A methionine at the start of a strand, just past a short loop, marks the binding site on this target, a Mop domain-containing protein. The binder is a helical minibinder of 87 residues. All structures here are generated by a model, and the effects on binding are predicted from them rather than measured.

Target sequence: MPLSIRNQLPGTVTAITPGEAMATVKVGLAGGHDLTAAITREAVEDLALAPGSEVRALVKSTEVSLATAPVTGLSIRNQLPGTVTGIATGNAMTTVRIKVPGGDLTSAITTDAATDLALSPGTSVVALIKSTEIALATP

Starting binder: SNPMEREARRYVEAVARLIQNGEPYEPQARRMLAAARRSPEMVELLIAVLEEEIMRGRFTDEQEDLALDVLTHLLLIKMEHQAAAAQ

At the start, binder helix 4 lies across the target's M93 and nearby strand residues, helix 3 meets the target's G90–A92 loop, and helix 2 sits by the target's N-terminus. Each design is made from the working design, the best so far, and compared with it.

Q: Binder E80, on helix 4, has no lasting contact with the target. What does E80D do?

A: It is predicted to strengthen binding, and the working design takes on D80. The shorter side chain grazes target R97, so it may place its negative charge more usefully near the arginine.

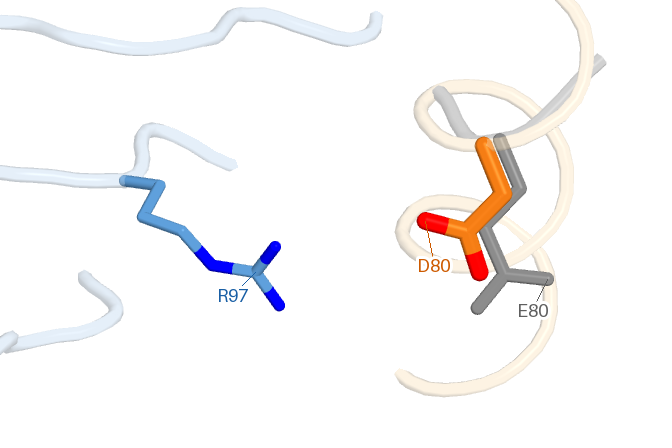
E80D near target R97, with the old side chain gray, the new one orange and target residues blue. In every panel, a dashed line is a polar contact in that particular model; the discussion ignores those that don't recur across predictions.

Q: What about E26Y+H73M+L75F? Binder E26 rests against target M1 and L3, H73 touches target L3 and I5 and hydrogen-bonds to the L3 backbone, and L75 covers target A88, T89 and M93–T95.

A: Predicted binding is greatly reduced. All three new side chains touch the target, but M73 lacks the histidine's hydrogen bond, and binder R30 loses its bond to the target M1 backbone. Nonpolar contact may be a poor replacement for those bonds, though no single substitution can be blamed.

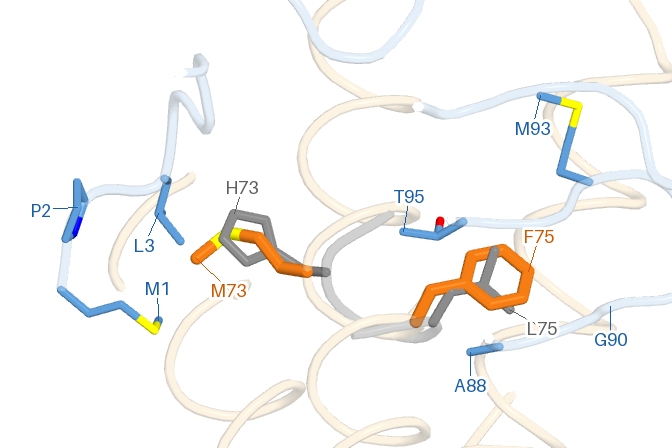
L75F and H73M with target M1, P2, L3, A88, G90, M93 and T95.

Q: How does E26Y+R30L+H73F fare? All three original residues touch target L3, and binder R30 and H73 hydrogen-bond to the target's N-terminal backbone.

A: This design is expected to be a weaker binder. Y26 still meets target L3, L30 only brushes it, and F73 keeps just target I5. Neither leucine nor phenylalanine has a side chain that can supply the lost hydrogen bonds, which is a likely cause.

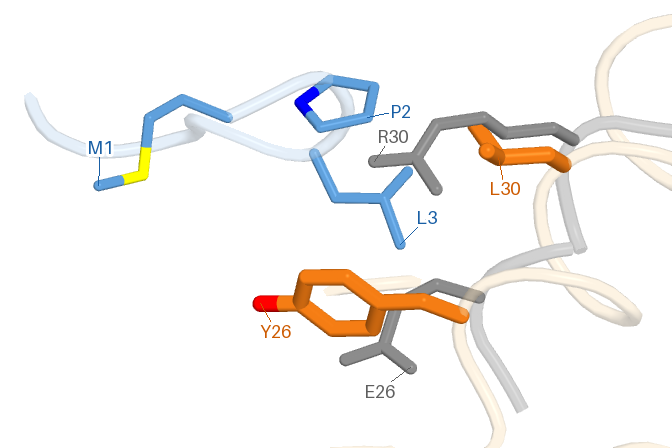
E26Y and R30L beside target M1, P2 and L3.

Q: Binder L75 sits on target A88, T89 and M93–T95. What happens with L75M alone?

A: Predicted binding is essentially unchanged, so leucine stays. Methionine covers the same patch except target T94, while binder L76 loses target T95 and T106. The patch seems to accept either nonpolar side chain.

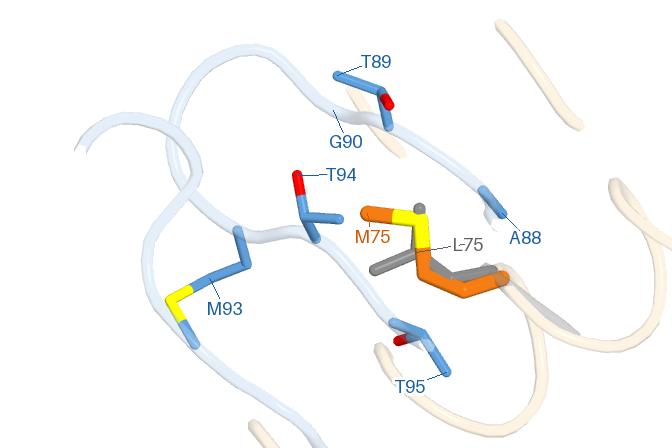
L75M against target A88–G90 and M93–T95.

Q: What follows from L76F+D80S+Q82Y, late in helix 4? Binder L76 lies on target T95 and T106, D80 grazes target R97, and Q82 brushes target I87 and A88.

A: The set is predicted to weaken binding sharply. The binder can no longer be placed reliably, so its new contacts are unknown. The aromatic rings might crowd the target's strands, and the charge at 80 is also gone.

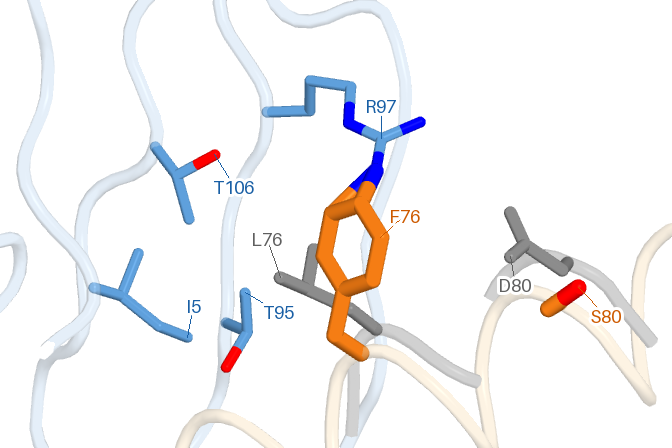
L76F and D80S with target I5, T95, R97 and T106.

Q: Binder A29, on helix 2, lightly touches target L3. What is the effect of A29G?

A: Predicted binding is reduced. Glycine keeps the same light touch, so the contacts do not explain the result. Its flexibility may loosen the helix in this sequence.

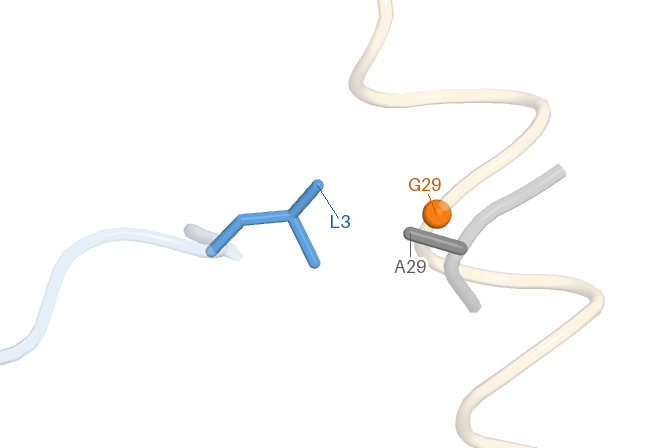
A29G beside target L3.

Q: And I47P+L75K+M79E? Binder I47 grazes target G90, L75 covers the patch around target M93, and M79 spans target G86–A88, T95 and R97.

A: A much weaker binder is expected, and no dependable bound arrangement emerges. Proline may disrupt helix 3, and burying charges at 75 and 79 is probably costly, but these effects cannot be separated.

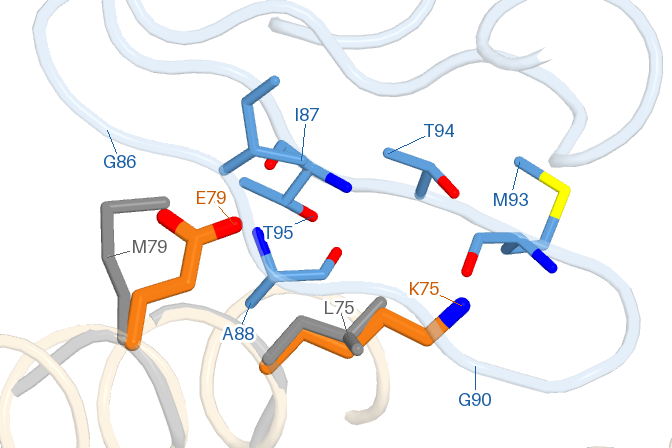
L75K and M79E, laid onto the working design's pose, with target G86–A88, G90 and M93–T95.

Q: What does R30M+D69Q+T72I do? Binder R30 touches target M1 and L3 and bonds to the M1 backbone, D69 meets target S4, and T72 meets target I5.

A: Predicted binding stays about level, and none of the three is kept. M30 loses the hydrogen bond and only skims target L3. Meanwhile Q69 bonds to the target I5 backbone, I72 adds target A108, and binder L76 reaches target I5. Gains and losses may cancel.

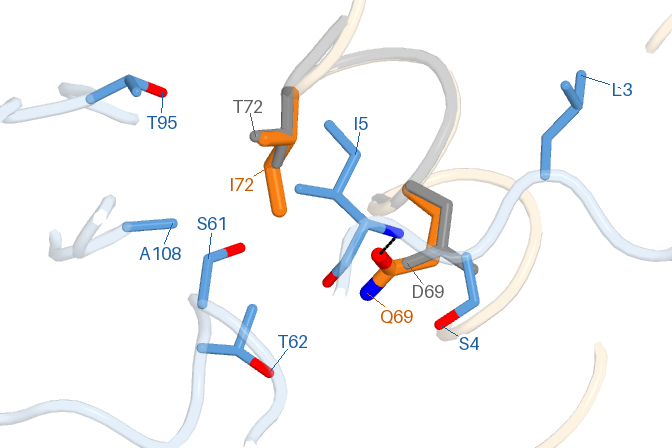
T72I and D69Q with target L3–I5, S61, T62, T95 and A108.

Q: Binder A29 just reaches target L3. How does A29Q compare?

A: It is predicted to weaken binding. Glutamine finds no stable contact, and the neighboring R30 loses its hold on target M1 and L3, although binder D69 gains a bond to the target I5 backbone. The longer side chain may disturb the fit against the target's N-terminus.

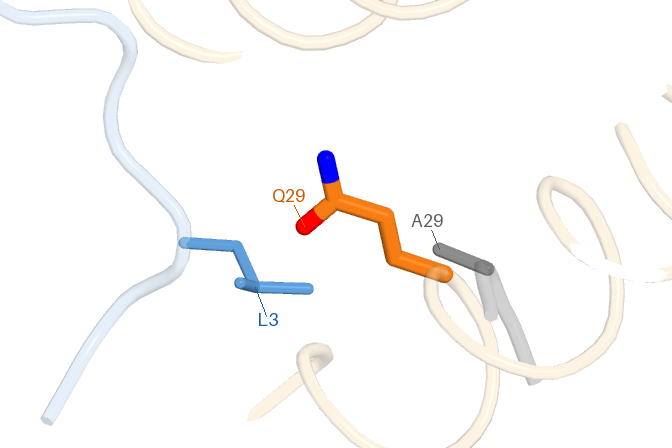
A29Q beside target L3.

Q: What comes of T72I+L75M+Q82I, all on helix 4? Binder T72 touches target I5, L75 lies on target A88, T89 and M93–T95, and Q82 brushes target I87 and A88.

A: Predicted binding is improved, and this becomes the working design. I72 spans target I5 and A108, M75 keeps its patch except target M93, and I82 grazes target I87. Binder L76 loses target T95 and T106. Added nonpolar surface may help, but T72I and L75M each appear in earlier designs with no net effect, so the credit belongs to the combination.

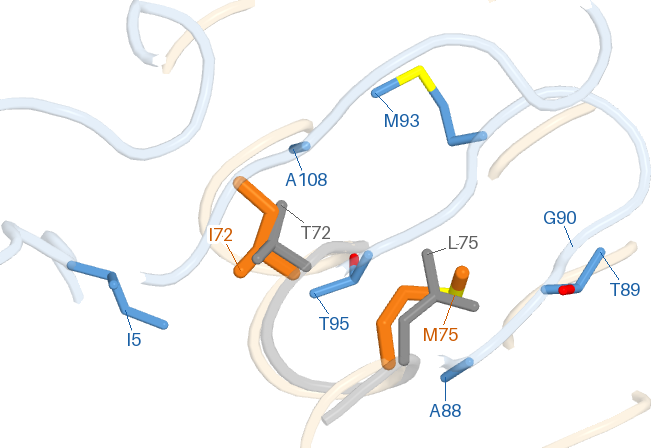
L75M and T72I with target I5, A88–G90, M93, T95 and A108.

Q: Binder A16, on helix 1, has no regular partner on the target. What does A16I change?

A: Predicted binding is about the same, and alanine stays. Isoleucine finds no partner either, presumably because the position lies outside the interface.

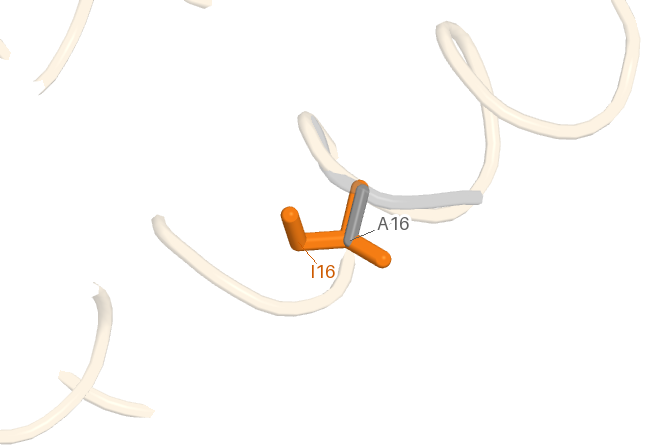
A16I, with no target residue close enough to draw.

Q: Binder E51, on helix 3, rests on target G90–A92 and hydrogen-bonds to the backbone of target N91, A92 and M93. What about E51Q?

A: This substitution is predicted to weaken binding greatly. Q51 retains only the bond to target A92. Both oxygens of a carboxylate can accept hydrogen bonds from backbone NH groups, whereas glutamine replaces one with a donor and drops the charge. That probably suits this loop far less well.

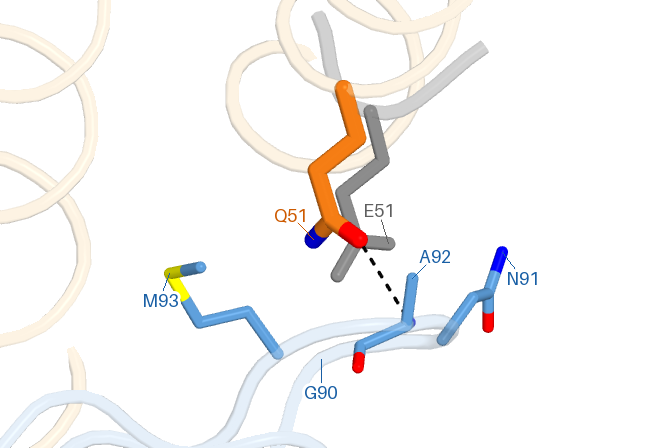
E51Q at target G90, N91, A92 and M93.

Q: Binder M75 lies on target A88, T89, T94 and T95. How does M75D fare?

A: The result is expected to be a weaker binder. Aspartate hydrogen-bonds to target T95 and still touches A88, but gives up T89 and T94. The new bond apparently does not repay the lost packing and the cost of partly burying a charge.

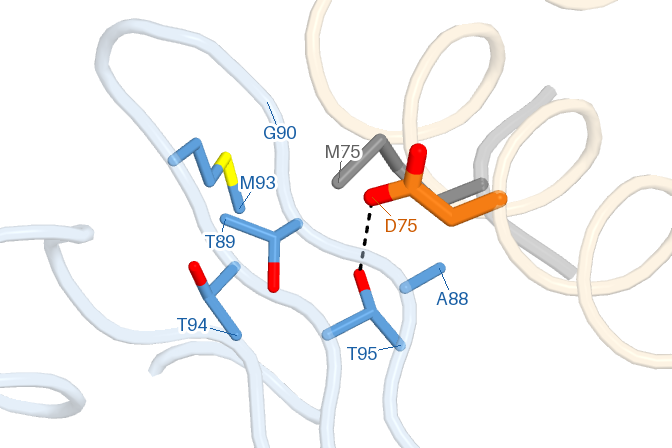
M75D against target A88–G90 and M93–T95.

Q: Binder E64, on helix 4, makes no persistent target contact. What happens when E64R reverses its charge?

A: Predicted binding hardly moves, and glutamate stays. Arginine does not engage the target either, which suggests that charge matters little here.

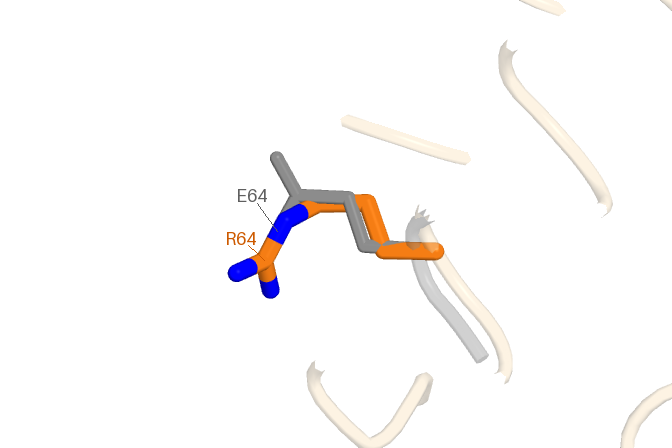
E64R, with no target residue within drawing range.

Q: What does R30W+E51I+K78Y bring? Each original residue hydrogen-bonds to the target backbone: binder R30 at M1, E51 at N91–M93, and K78 at T89.

A: Predicted binding is severely reduced, and the complex is too uncertain for contacts to be read. Isoleucine cannot make the bonds of E51, a likely contributor given E51Q, though the two aromatic substitutions may add to the loss.

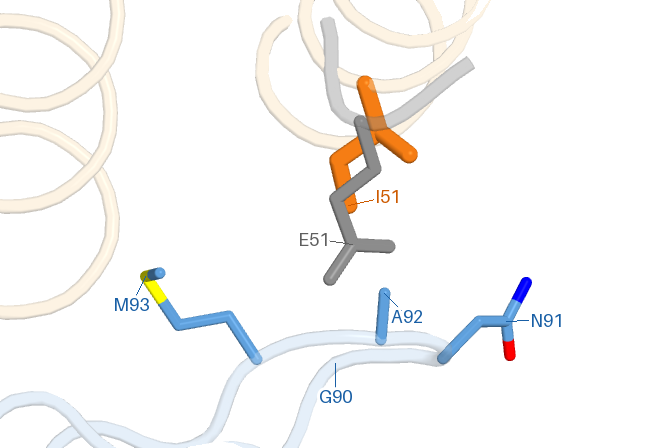
E51I with target G90, N91, A92 and M93.

Q: And A29G+L46Q+A83K? Binder A29 grazes target L3, while L46 on helix 3 and A83 on helix 4 have no settled target contacts.

A: Together they are predicted to strengthen binding, and all three enter the working design. G29 still grazes target L3, Q46 stays off the target, and K83 brushes target T85 and G86. Binder E26 gains target P2, and binder L68 gains target M93. Since A29G alone is unfavorable in an earlier working design, the other changes may offset or alter its effect.

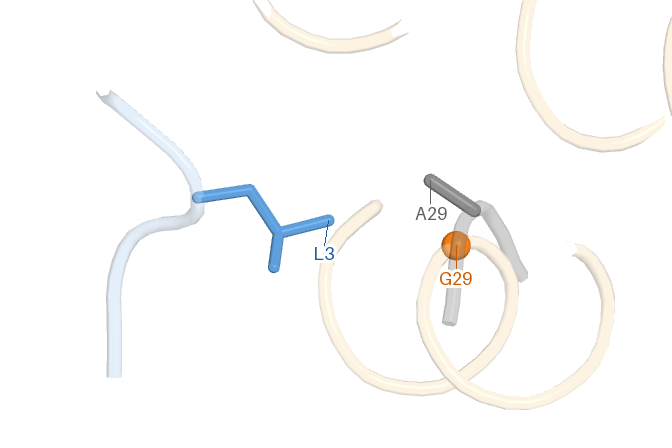
A29G next to target L3.

Q: How does E26L+R30L+D69N compare? Binder E26 lies along target M1–L3, R30 bonds to the target M1 backbone, and D69 touches target S4 and I5.

A: It is expected to be a far weaker binder. N69 bonds to the backbone of target L3 and I5, but neither leucine holds a contact. Binder Y25 also loses target L3, and H73 loses its backbone bond and target I5. Helix 2 seems to release the target's N-terminus.

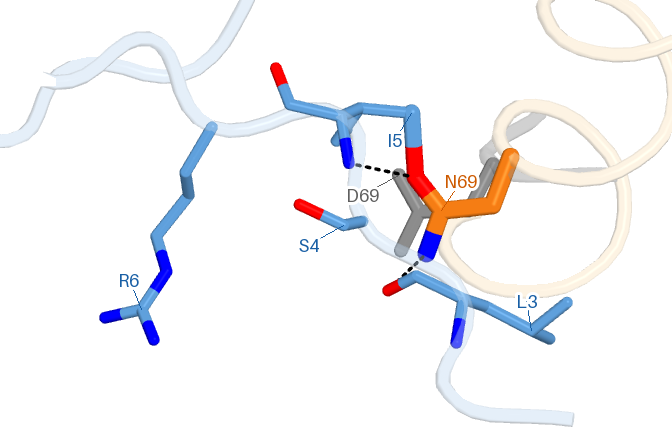
D69N with target L3, S4, I5 and R6.

Q: What is the effect of L33I+I47V+D65N? Binder L33 skims target L3, I47 skims target G90, and D65 forms a salt bridge with target K60.

A: Predicted binding is much reduced. I33 and V47 keep their light contacts, but the neutral N65 only grazes target K60. Contacts shift elsewhere too, with gains on helix 4 and losses at target M1, P2 and I5. The missing salt bridge is a plausible cause, though it is not tested alone.

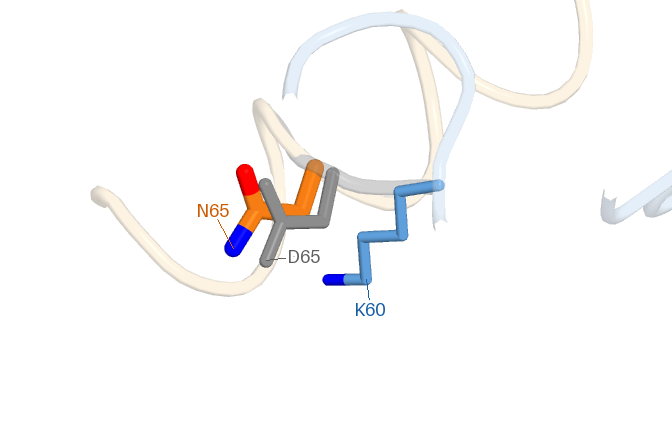
D65N beside target K60.

Q: What happens with L33F+D65L+L68I? Binder L33 brushes target L3, D65 pairs with target K60, and L68 rests on target M93.

A: These substitutions are predicted to weaken binding markedly, and they leave no trustworthy model of the complex. Leucine cannot form the salt bridge, and the new shapes at 33 and 68 may also fit poorly.

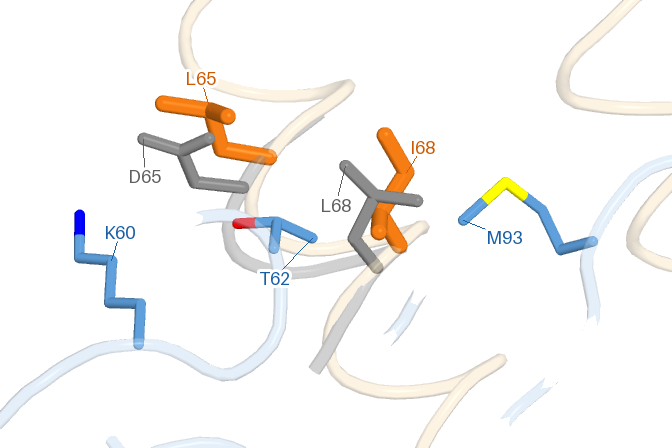
L68I and D65L with target K60, T62 and M93.

The best design overall carries A29G+L46Q+T72I+L75M+E80D+Q82I+A83K. It is expected to be a much stronger binder than the starting design, and its interface is modelled with confidence.

Final binder: SNPMEREARRYVEAVARLIQNGEPYEPQGRRMLAAARRSPEMVELQIAVLEEEIMRGRFTDEQEDLALDVLIHLMLIKMDHIKAAAQ

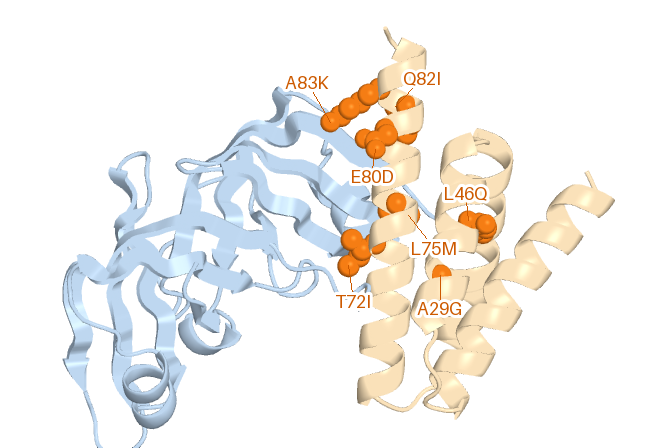
The final complex, with the target pale blue, the binder pale orange and the side chains that differ from the start as orange spheres.

Against this target, the predictions favor a nonpolar center bordered by polar side chains, several of which grip the target's backbone. The clearest preference is for glutamate at binder position 51, facing target N91–M93. Evidence from combined substitutions also supports keeping binder E26, R30 and H73 along the target's N-terminus and D65 opposite target K60. In the center, binder L68 and L71 meet target M93, I72 spans target I5 and A108, and M75 and M79 cover the strands, with leucine also suitable at 75. Near the end of helix 4, aspartate is favored over glutamate at 80.

The predictions disfavor neutralizing E51, placing a charge at 75, putting glutamine at 29, and exchanging several of the polar anchors for hydrophobic residues at once.